Engineer: The target is a replication protein from Formosa sp. Hel3_A1_48, possibly just one domain of it: MEINKQYASWLNTYKWNYFITLRSNYKYNYMTVRTWMKNLFNKQTSVTRVFFATERDKGDWKSNHTHVLISSKKTITYSELKKTFSCSVGDYQIINDNEGVTKYVTKFMGKNIDYGFKGDF

The starting binder is this nanobody: EVKLVESGGGLVQPGGSLRLSCAASGSIVFLYIMGWYRQTPGKQRDLVADITSKGSTRYGDSVKGRFTISRDNTKNTVYLQMNSLKPEDTAVYYCYGLDDRARLYWGQGTQVTVSS

Predicted structure:
């Protein structure tokens, strides 16, 4: 089984509530993303788990974006998420297709992308 | 590299029991999650059970109350006690592990057959 399908299958065993995309006007690395996730847990105490993956096009630092899957005990609005991050928040979606979104976020796994998790797995 | 080695699969009659073991060997890597998936021909792998290093567990709906997962963190070993086995539990059982860097590891699989 392809590595991306392994991750998609694993992530699909968890219920995900929100999908967002984070972007920055500045080049950022894995430490920045982990800081963003720490801030999310500090500011949105209903968040129980996240998985995140950063897509990077070679030679195009402005197209960097980080996909985030979020599990939460309570509703979190787009406005509340925007206040949480110092970066741009896009593609806010309430998840109704858990399998589809986990396949989407993992589609480039195994192609040297940064990814990680935080919270209750 | 971490290598996962399953043992304990086999043939058992309905109502019987089996105990699966899976040990991580090779490089020393902390496995935050260890557990089991199973697969029947032509279908996706399904979660059977997993357990975190802190002892938090999850079970698939079809195995709750019949299967028990446990782990020995000092040996990087996970165990699956399978009781009250049914023909529909027949599958290849794959051990899996996830380290604290979110790297996934899979075993080779062990066949469990529940048949008269």
């Amino acid at each position: 089984m392809e590595i991306n399908k392994q991750y998609a299958s694993w992530l699909n065993t968890y219920k995900w509530n929100y999908f967002i995309t984070l972007r920055s006007n500045y080049k950022y690395n894995y430490m920045t993303v982990r800081t963003w996730m720490k801030n999310l847990f500090n500011k949105q105490t209903s968040v129980t788990r996240v998985f995140f993956a950063t897509e990077r096009d070679k030679g195009d630092w402005k197209s960097n974006h980080t996909h985030v899957l979020i599990s939460s005990k309570k509703t979190i609005t787009y406005s509340e998420l925007k206040k949480t991050f110092s970066c741009s928040v896009g593609d806010y979606q309430i998840i109704n297709d858990n399998e589809g979104v986990t396949k989407y976020v993992t589609k480039f796994m195994g192609k040297n992308i940064d990814y990680g998790f935080k919270g209750d797995f | 590299e971490v290598k996962l080695v399953e043992s304990g699969g086999g043939l058992v009659q309905p109502g019987g029991s089996l105990r699966l073991s899976c040990a991580a060997s090779g490089s020393i890597v902390f496995l935050y999650i260890m557990g089991w998936y199973r697969q029947t021909p032509g279908k996706q792998r399904d979660l059977v059970a997993d357990i975190t290093s802190k002892g938090s567990t999850r079970y698939g709906d079809s195995v709750k109350g019949r299967f028990t997962i446990s782990r020995d963190n000092t040996k990087n070993t996970v165990y699956l006690q399978m009781n009250s086995l049914k023909p529909e539990d027949t599958a290849v059982y794959y051990c899996y592990g996830l380290d604290d860097r979110a790297r996934l590891y899979w075993g080779q699989g062990t066949q469990v057959t529940v048949s008269s």

Where do they meet?

Analyst: At a largely aromatic target patch: helix residues Gln6, Tyr7, Trp10 and Thr13, strand residues Tyr115 and Phe117, and loop residues Tyr14 and Phe121. The binder's CDR3 loop covers Tyr7, Trp10 and the strand, while CDR1 meets Phe117 and Phe121. CDR2 reaches Thr13 and Tyr14, and the framework rests against the helix. Numbering is sequential along each chain, without an antibody scheme.

Every structure and binding effect here is computed, not measured. Each trial mutates the template, meaning the best binder so far.

Engineer: What is your verdict on phenylalanine in place of both Asp100 and Arg103, leucine in place of Arg101 and proline in place of Leu104: help, hindrance or neither?

Analyst: A large predicted hindrance, with no reliable binding pose. Of these CDR3 residues, only Leu104 makes substantial contact, lying against target Gln6, Tyr7 and Trp10 with a backbone hydrogen bond to Tyr7. Proline restricts the backbone and lacks an amide hydrogen, making it a suspect, though its effect is not isolated.

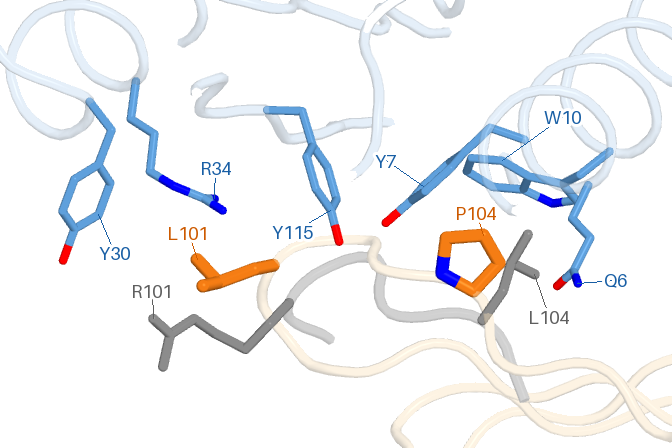
Proline in place of Leu104 and leucine in place of Arg101 near target Tyr7, Trp10 and Tyr115, with old side chains gray, new ones orange and target residues blue. Throughout, dashed lines are the polar contacts of just the one model drawn; some don't hold up in repeat predictions, and the text doesn't count them.

Engineer: What is the expected outcome of methionine in place of Arg103?

Analyst: Likely comparable to the template, which stays. Either side chain only grazes target Tyr7 and Tyr115, so the positive charge seems dispensable.

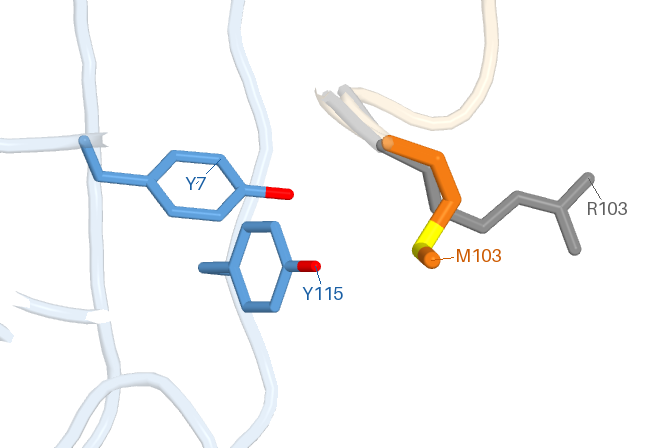
Methionine in place of Arg103, beside target Tyr7 and Tyr115.

Engineer: How would arginine in place of Leu104 change engagement with the target?

Analyst: It greatly weakens predicted engagement, leaving no dependable pose. Leucine offers a compact hydrophobic surface to the rings of target Tyr7 and Trp10. Arginine is longer and charged, and probably cannot be buried there comfortably.

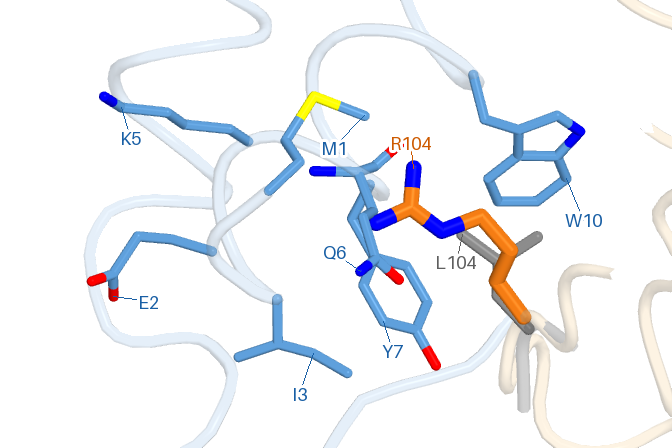
Arginine in place of Leu104, overlaid on the template's pose near target Gln6, Tyr7 and Trp10.

Engineer: Do alanine in place of Asp50 and asparagine in place of Arg58 help, hinder or do neither?

Analyst: They hinder severely in the prediction, and no convincing complex forms. In CDR2, Arg58 hydrogen-bonds to target Thr13, including its backbone, and to Tyr14, against which it also rests. Asparagine may be too short to do this. Asp50 only brushes Tyr14, but its loss could contribute.

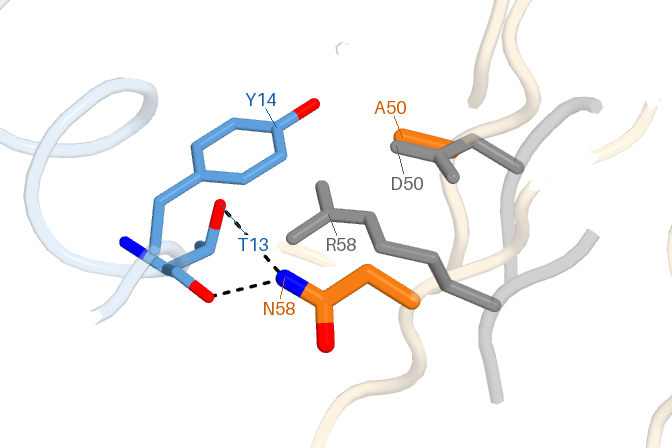
Asparagine in place of Arg58 and alanine in place of Asp50, near target Thr13 and Tyr14.

Engineer: Give me the expected outcome of phenylalanine in place of both Arg58 and Asp100, valine in place of Arg103 and tyrosine in place of Leu104.

Analyst: Likely much impaired relative to the template, with no trustworthy pose. Phenylalanine cannot reproduce arginine's hydrogen bonds to target Thr13 and Tyr14, and tyrosine may crowd the helix where leucine fits. Either could account for the decline.

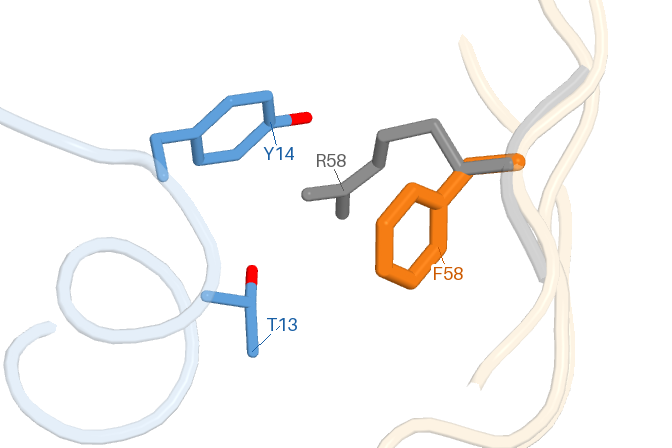
Phenylalanine in place of Arg58, overlaid on the template's pose beside target Thr13 and Tyr14.

Engineer: How would valine in place of Asp100 and tryptophan in place of Ala102 change engagement?

Analyst: They sharply weaken modelled engagement. Ala102 nestles against target Tyr115 and Phe117. Tryptophan keeps the backbone hydrogen bond to target Tyr7 but trades Tyr115 for Trp10, while Val100 makes no lasting contact. Binder Tyr32 and Leu98 both lose their packing against Phe117, suggesting that the large ring displaces its neighbors. A new hydrogen bond from binder Tyr37 to target Thr13 apparently cannot compensate.

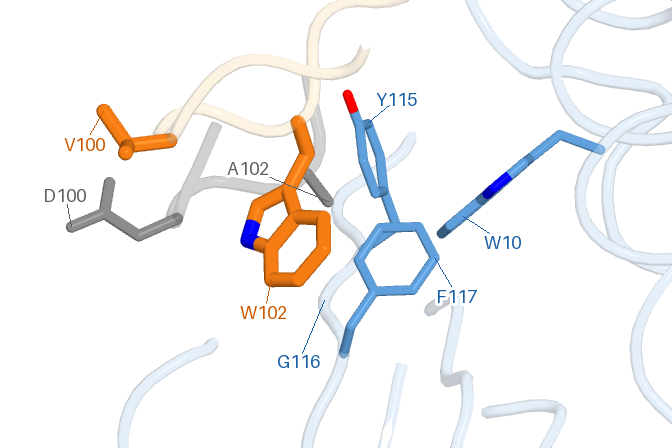
Tryptophan in place of Ala102 and valine in place of Asp100, near target Trp10, Tyr115 and Phe117.

Engineer: What is your verdict on leucine in place of Tyr32, glutamate in place of Leu98, isoleucine in place of Asp100 and valine in place of Ala102?

Analyst: A major computed hindrance, leaving the binder's placement uncertain. Tyr32, Leu98 and Ala102 all lie against target Phe117, and Leu98 also meets Trp10. Burying glutamate's charge between those rings is plausibly costly, although the other mutations may share the blame.

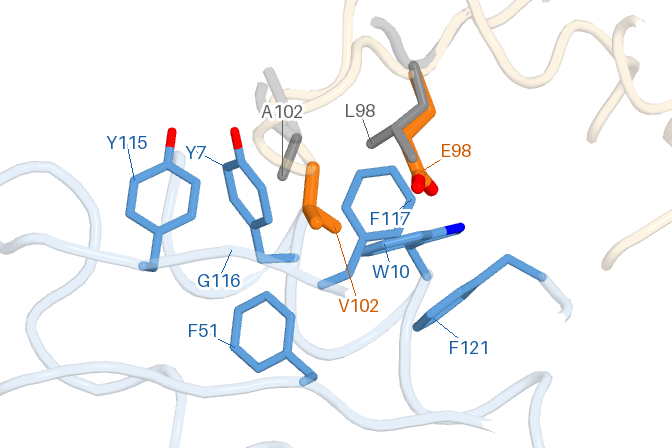
Valine in place of Ala102 and glutamate in place of Leu98, overlaid on the template's pose near target Trp10, Tyr115 and Phe117.

Engineer: What do you expect from methionine in place of Leu98 and lysine in place of Leu104?

Analyst: Binding is likely far poorer than the template's, and no clear pose emerges. Both leucines contact target Trp10. Methionine stays hydrophobic, whereas lysine brings a long, charged chain to position 104, echoing the arginine trial and making it the likelier cause.

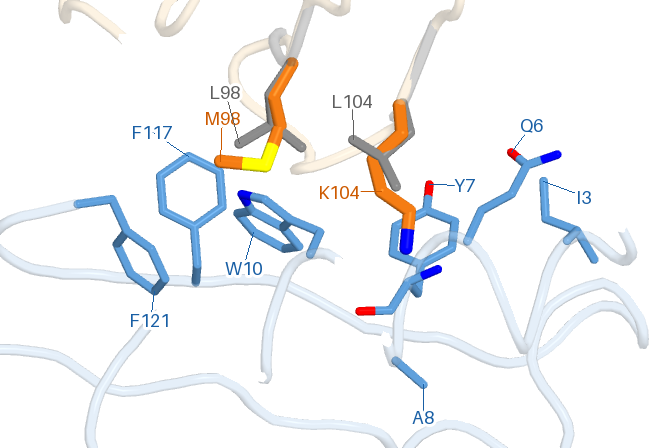
Lysine in place of Leu104 and methionine in place of Leu98, overlaid on the template's pose near target Tyr7, Trp10 and Phe117.

Engineer: How does engagement change with tyrosine in place of Asp100 and histidine in place of Arg103?

Analyst: It is predicted to strengthen, and both mutations enter the template. Like their predecessors, Tyr100 only skims target Phe117, and His103 only skims Tyr7 and Tyr115. The contacts do not explain the gain, and neither mutation can be credited alone.

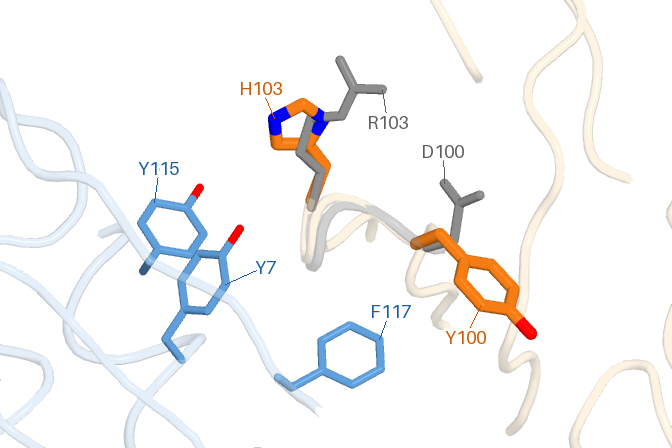
Histidine in place of Arg103 and tyrosine in place of Asp100, near target Tyr7, Tyr115 and Phe117.

Engineer: Help, hindrance or neither: leucine in place of Ile33, glutamate in place of Arg58, alanine in place of His103 and histidine in place of Leu104?

Analyst: A large predicted hindrance, without a credible pose. Glutamate reverses the charge beside target Thr13 and Tyr14, and histidine brings polarity against Tyr7 and Trp10. Either may hurt, as might disturbing Ile33's contact with target Phe121.

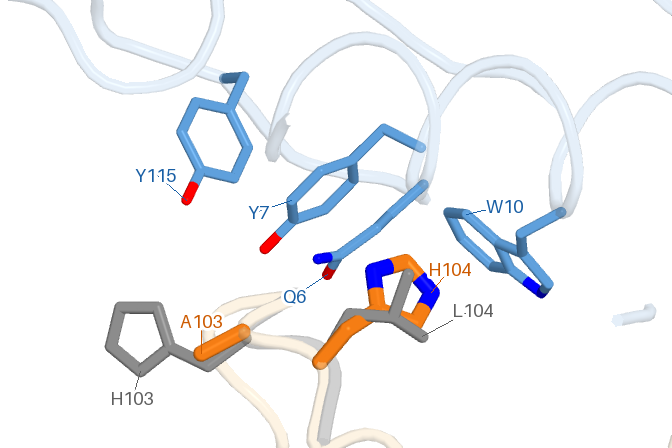
Histidine in place of Leu104 and alanine in place of His103, overlaid on the template's pose near target Tyr7, Trp10 and Tyr115.

Engineer: Report the expected outcome of methionine in place of Arg58, valine in place of Leu98, phenylalanine in place of Tyr100 and arginine in place of Leu104.

Analyst: Likely greatly impaired, with the pose unresolved. Arginine at 104 is already damaging alone, and methionine gives up Arg58's polar group beside target Thr13 and Tyr14. Those could mask whatever the other mutations do.

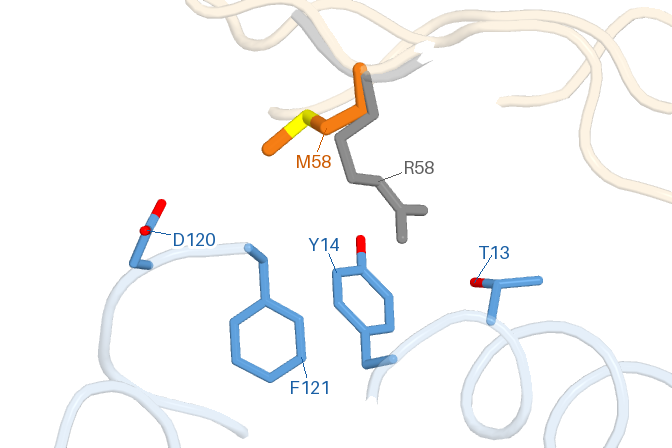
Methionine in place of Arg58, overlaid on the template's pose near target Thr13 and Tyr14.

Engineer: How would phenylalanine in place of Leu98 and isoleucine in place of Leu104 affect engagement?

Analyst: They weaken computed engagement drastically, and the binder has no reliable placement. Both are hydrophobic, so shape seems to matter around target Trp10. Phenylalanine adds bulk and isoleucine branches closer to the backbone, but this trial cannot separate their effects.

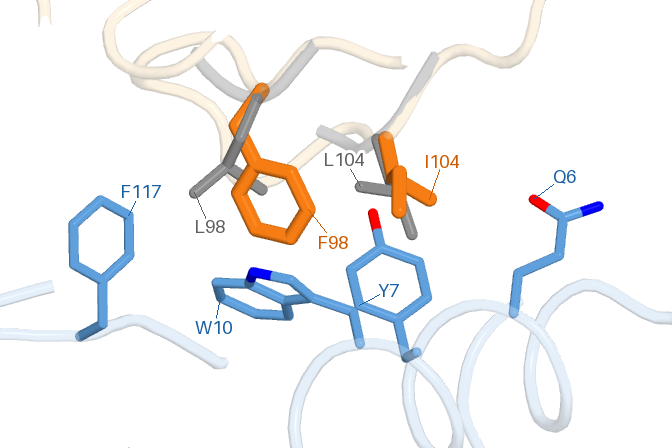
Isoleucine in place of Leu104 and phenylalanine in place of Leu98, overlaid on the template's pose near target Tyr7, Trp10 and Phe117.

Engineer: Your verdict on phenylalanine in place of Thr52 and valine in place of Asp99?

Analyst: A severe hindrance in the prediction, with no settled pose. Thr52 in CDR2 lightly touches target Phe121, as Asp99 in CDR3 does Phe117. Such slight contacts do not explain the loss, though these residues may support the loops' shapes.

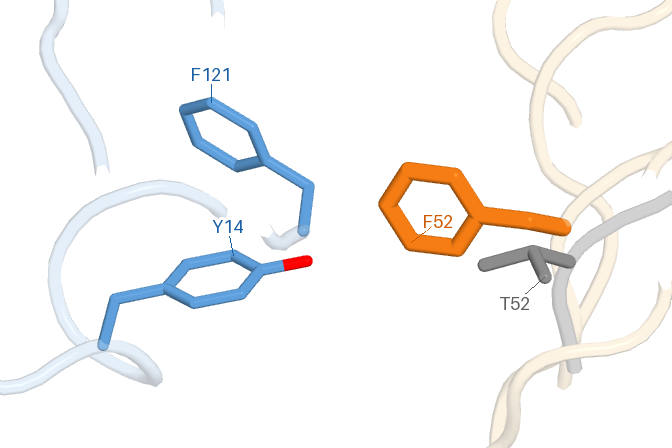
Phenylalanine in place of Thr52, near target Tyr14 and Phe121.

Engineer: What is expected of isoleucine in place of Thr52?

Analyst: Likely much poorer binding than the template's. Contact with target Phe121 stays marginal, but the binder shifts and its Leu104 loses its packing against target Trp10. Small, polar threonine may help seat the binder in a way that larger hydrophobic residues cannot.

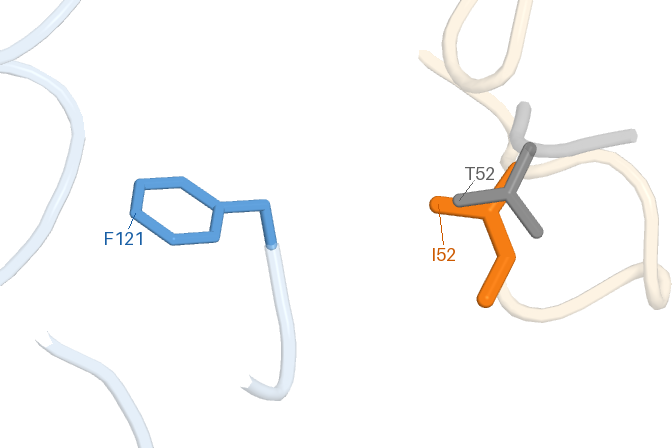
Isoleucine in place of Thr52, beside target Phe121.

Engineer: What happens to engagement with tyrosine in place of Ile33, phenylalanine in place of Leu98, valine in place of Arg101 and isoleucine in place of Ala102?

Analyst: It is predicted to weaken greatly, with no dependable complex. Positions 33, 98 and 102 all grow where the template already meets target rings, among them Trp10, Phe117 and Phe121. Crowding is a reasonable inference, though no single mutation is isolated.

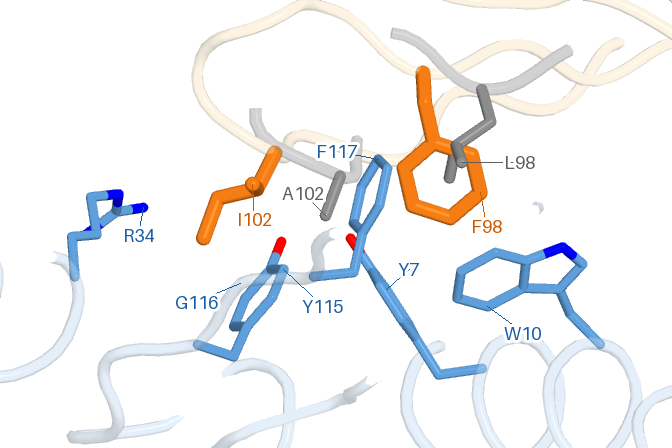
Isoleucine in place of Ala102 and phenylalanine in place of Leu98, near target Trp10, Tyr115 and Phe117.

Engineer: Is valine in place of Leu98, alone, a help, a hindrance or neither?

Analyst: A predicted help, and it joins the template. Valine keeps leucine's contacts with target Trp10 and Phe117, and its shorter hydrophobic side chain may fit between them more easily. Its earlier appearance alongside arginine at 104 shows how a combination can hide a useful mutation.

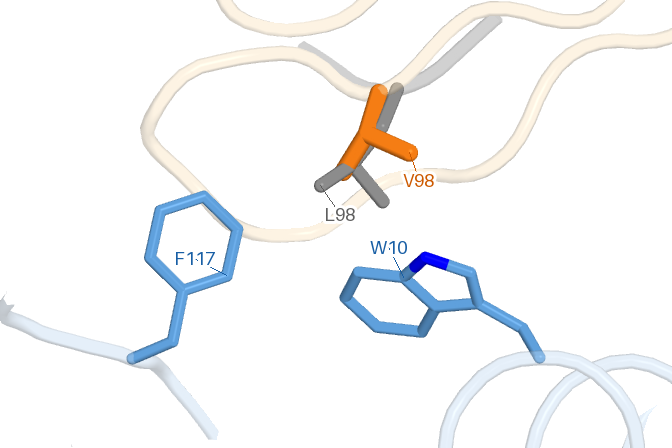
Valine in place of Leu98, beside target Trp10 and Phe117.

Engineer: What outcome do you expect for glutamate in place of Tyr100?

Analyst: Likely comparable to the template, so tyrosine stays. Both residues merely graze target Phe117, which suggests this edge position does not require a ring.

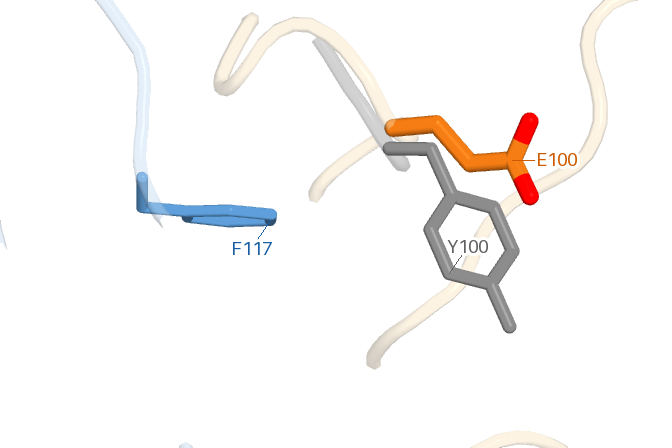
Glutamate in place of Tyr100, beside target Phe117.

Engineer: How would engagement respond to tryptophan in place of both Tyr32 and Tyr96, tyrosine in place of Ile33 and glycine in place of Val98?

Analyst: Modelled engagement weakens sharply, and no pose is convincing. Larger rings may crowd target Phe117, Trp10 and Phe121, which the original residues already touch. Glycine also removes the side chain between Trp10 and Phe117 and could loosen CDR3.

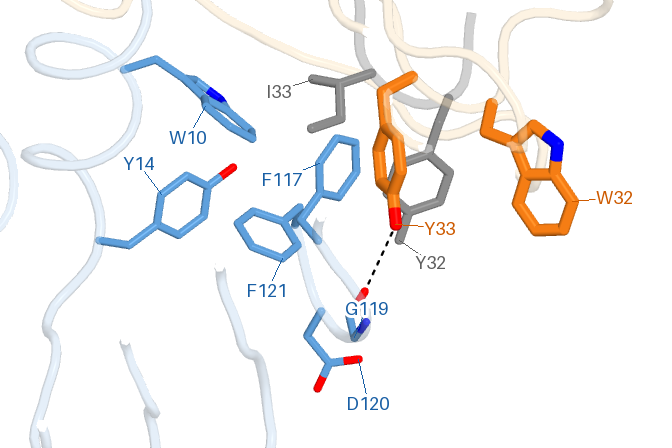
Tyrosine in place of Ile33 and tryptophan in place of Tyr32, near target Trp10, Phe117 and Phe121.

Engineer: What is your verdict on serine in place of Phe30, arginine in place of Ser56, phenylalanine in place of Tyr96 and glutamate in place of Tyr100?

Analyst: A help to predicted binding, and all four are carried forward. Ser56 has no stable contact, whereas the longer Arg56 hydrogen-bonds to the backbone of target Phe121. Phe96 still rests on target Trp10, position 30 stays out of steady contact, and Glu100, neutral alone, remains peripheral. Binder Ile33 switches from Phe121 to Trp10, and binder Leu104 loses its backbone hydrogen bond to target Tyr7. Arg56's bond may contribute to the gain, but no trial isolates it.

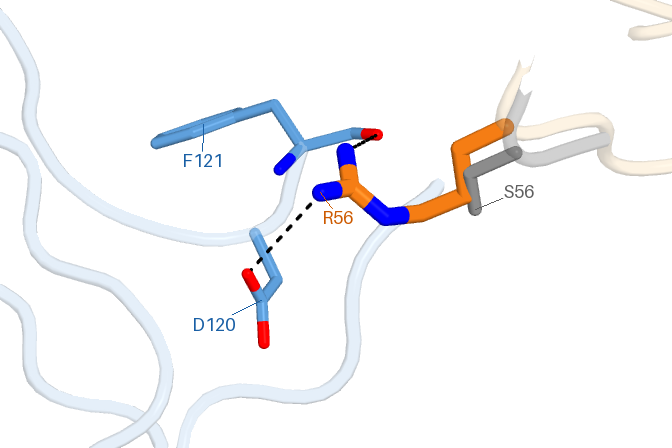
Arginine in place of Ser56, near target Asp120 and Phe121.

Engineer: Which design is best overall?

Analyst: The one carrying Ser30, Arg56, Phe96, Val98, Glu100 and His103. Its interface is confidently modelled, and its predicted binding is far better than the starting nanobody's.

Its sequence is: EVKLVESGGGLVQPGGSLRLSCAASGSIVSLYIMGWYRQTPGKQRDLVADITSKGRTRYGDSVKGRFTISRDNTKNTVYLQMNSLKPEDTAVYYCFGVDERAHLYWGQGTQVTVSS

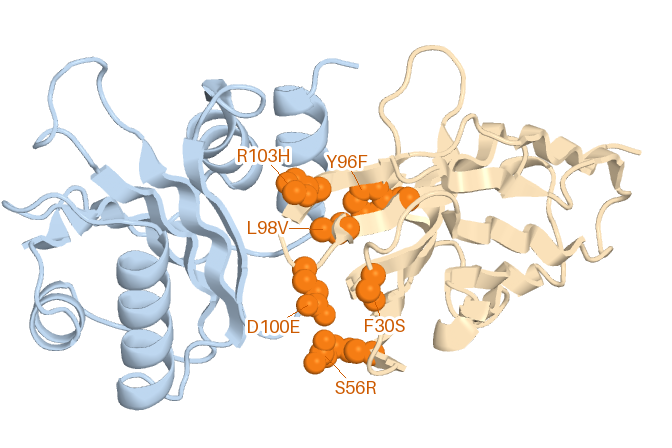
The final complex, with the target pale blue, the binder pale orange and side chains that differ from the start as orange spheres.

Engineer: What does this target want from a binder?

Analyst: The predictions favor closely sized hydrophobic side chains against its aromatic patch. Binder Leu104 covers target Gln6, Tyr7 and Trp10, binder Val98 sits between Trp10 and Phe117, and the binder's small Ala102 meets Tyr115 and Phe117 while its backbone bonds to Tyr7. Binder Tyr32, Ile33 and Phe96 complete that packing, with framework Tyr37, Leu47 and Trp106 along the helix.

They also favor long hydrogen-bond donors in CDR2: Arg58 for target Thr13 and Tyr14, and possibly Arg56 for the target's Phe121 backbone, though neither position is varied alone. Binder positions 100 and 103 allow more variety.

They argue against a long, charged residue at binder position 104 and a larger hydrophobic one at 52. Less directly, the combined trials warn against replacing Arg58 or Leu104, enlarging Ala102, or putting charge or bulk at 98.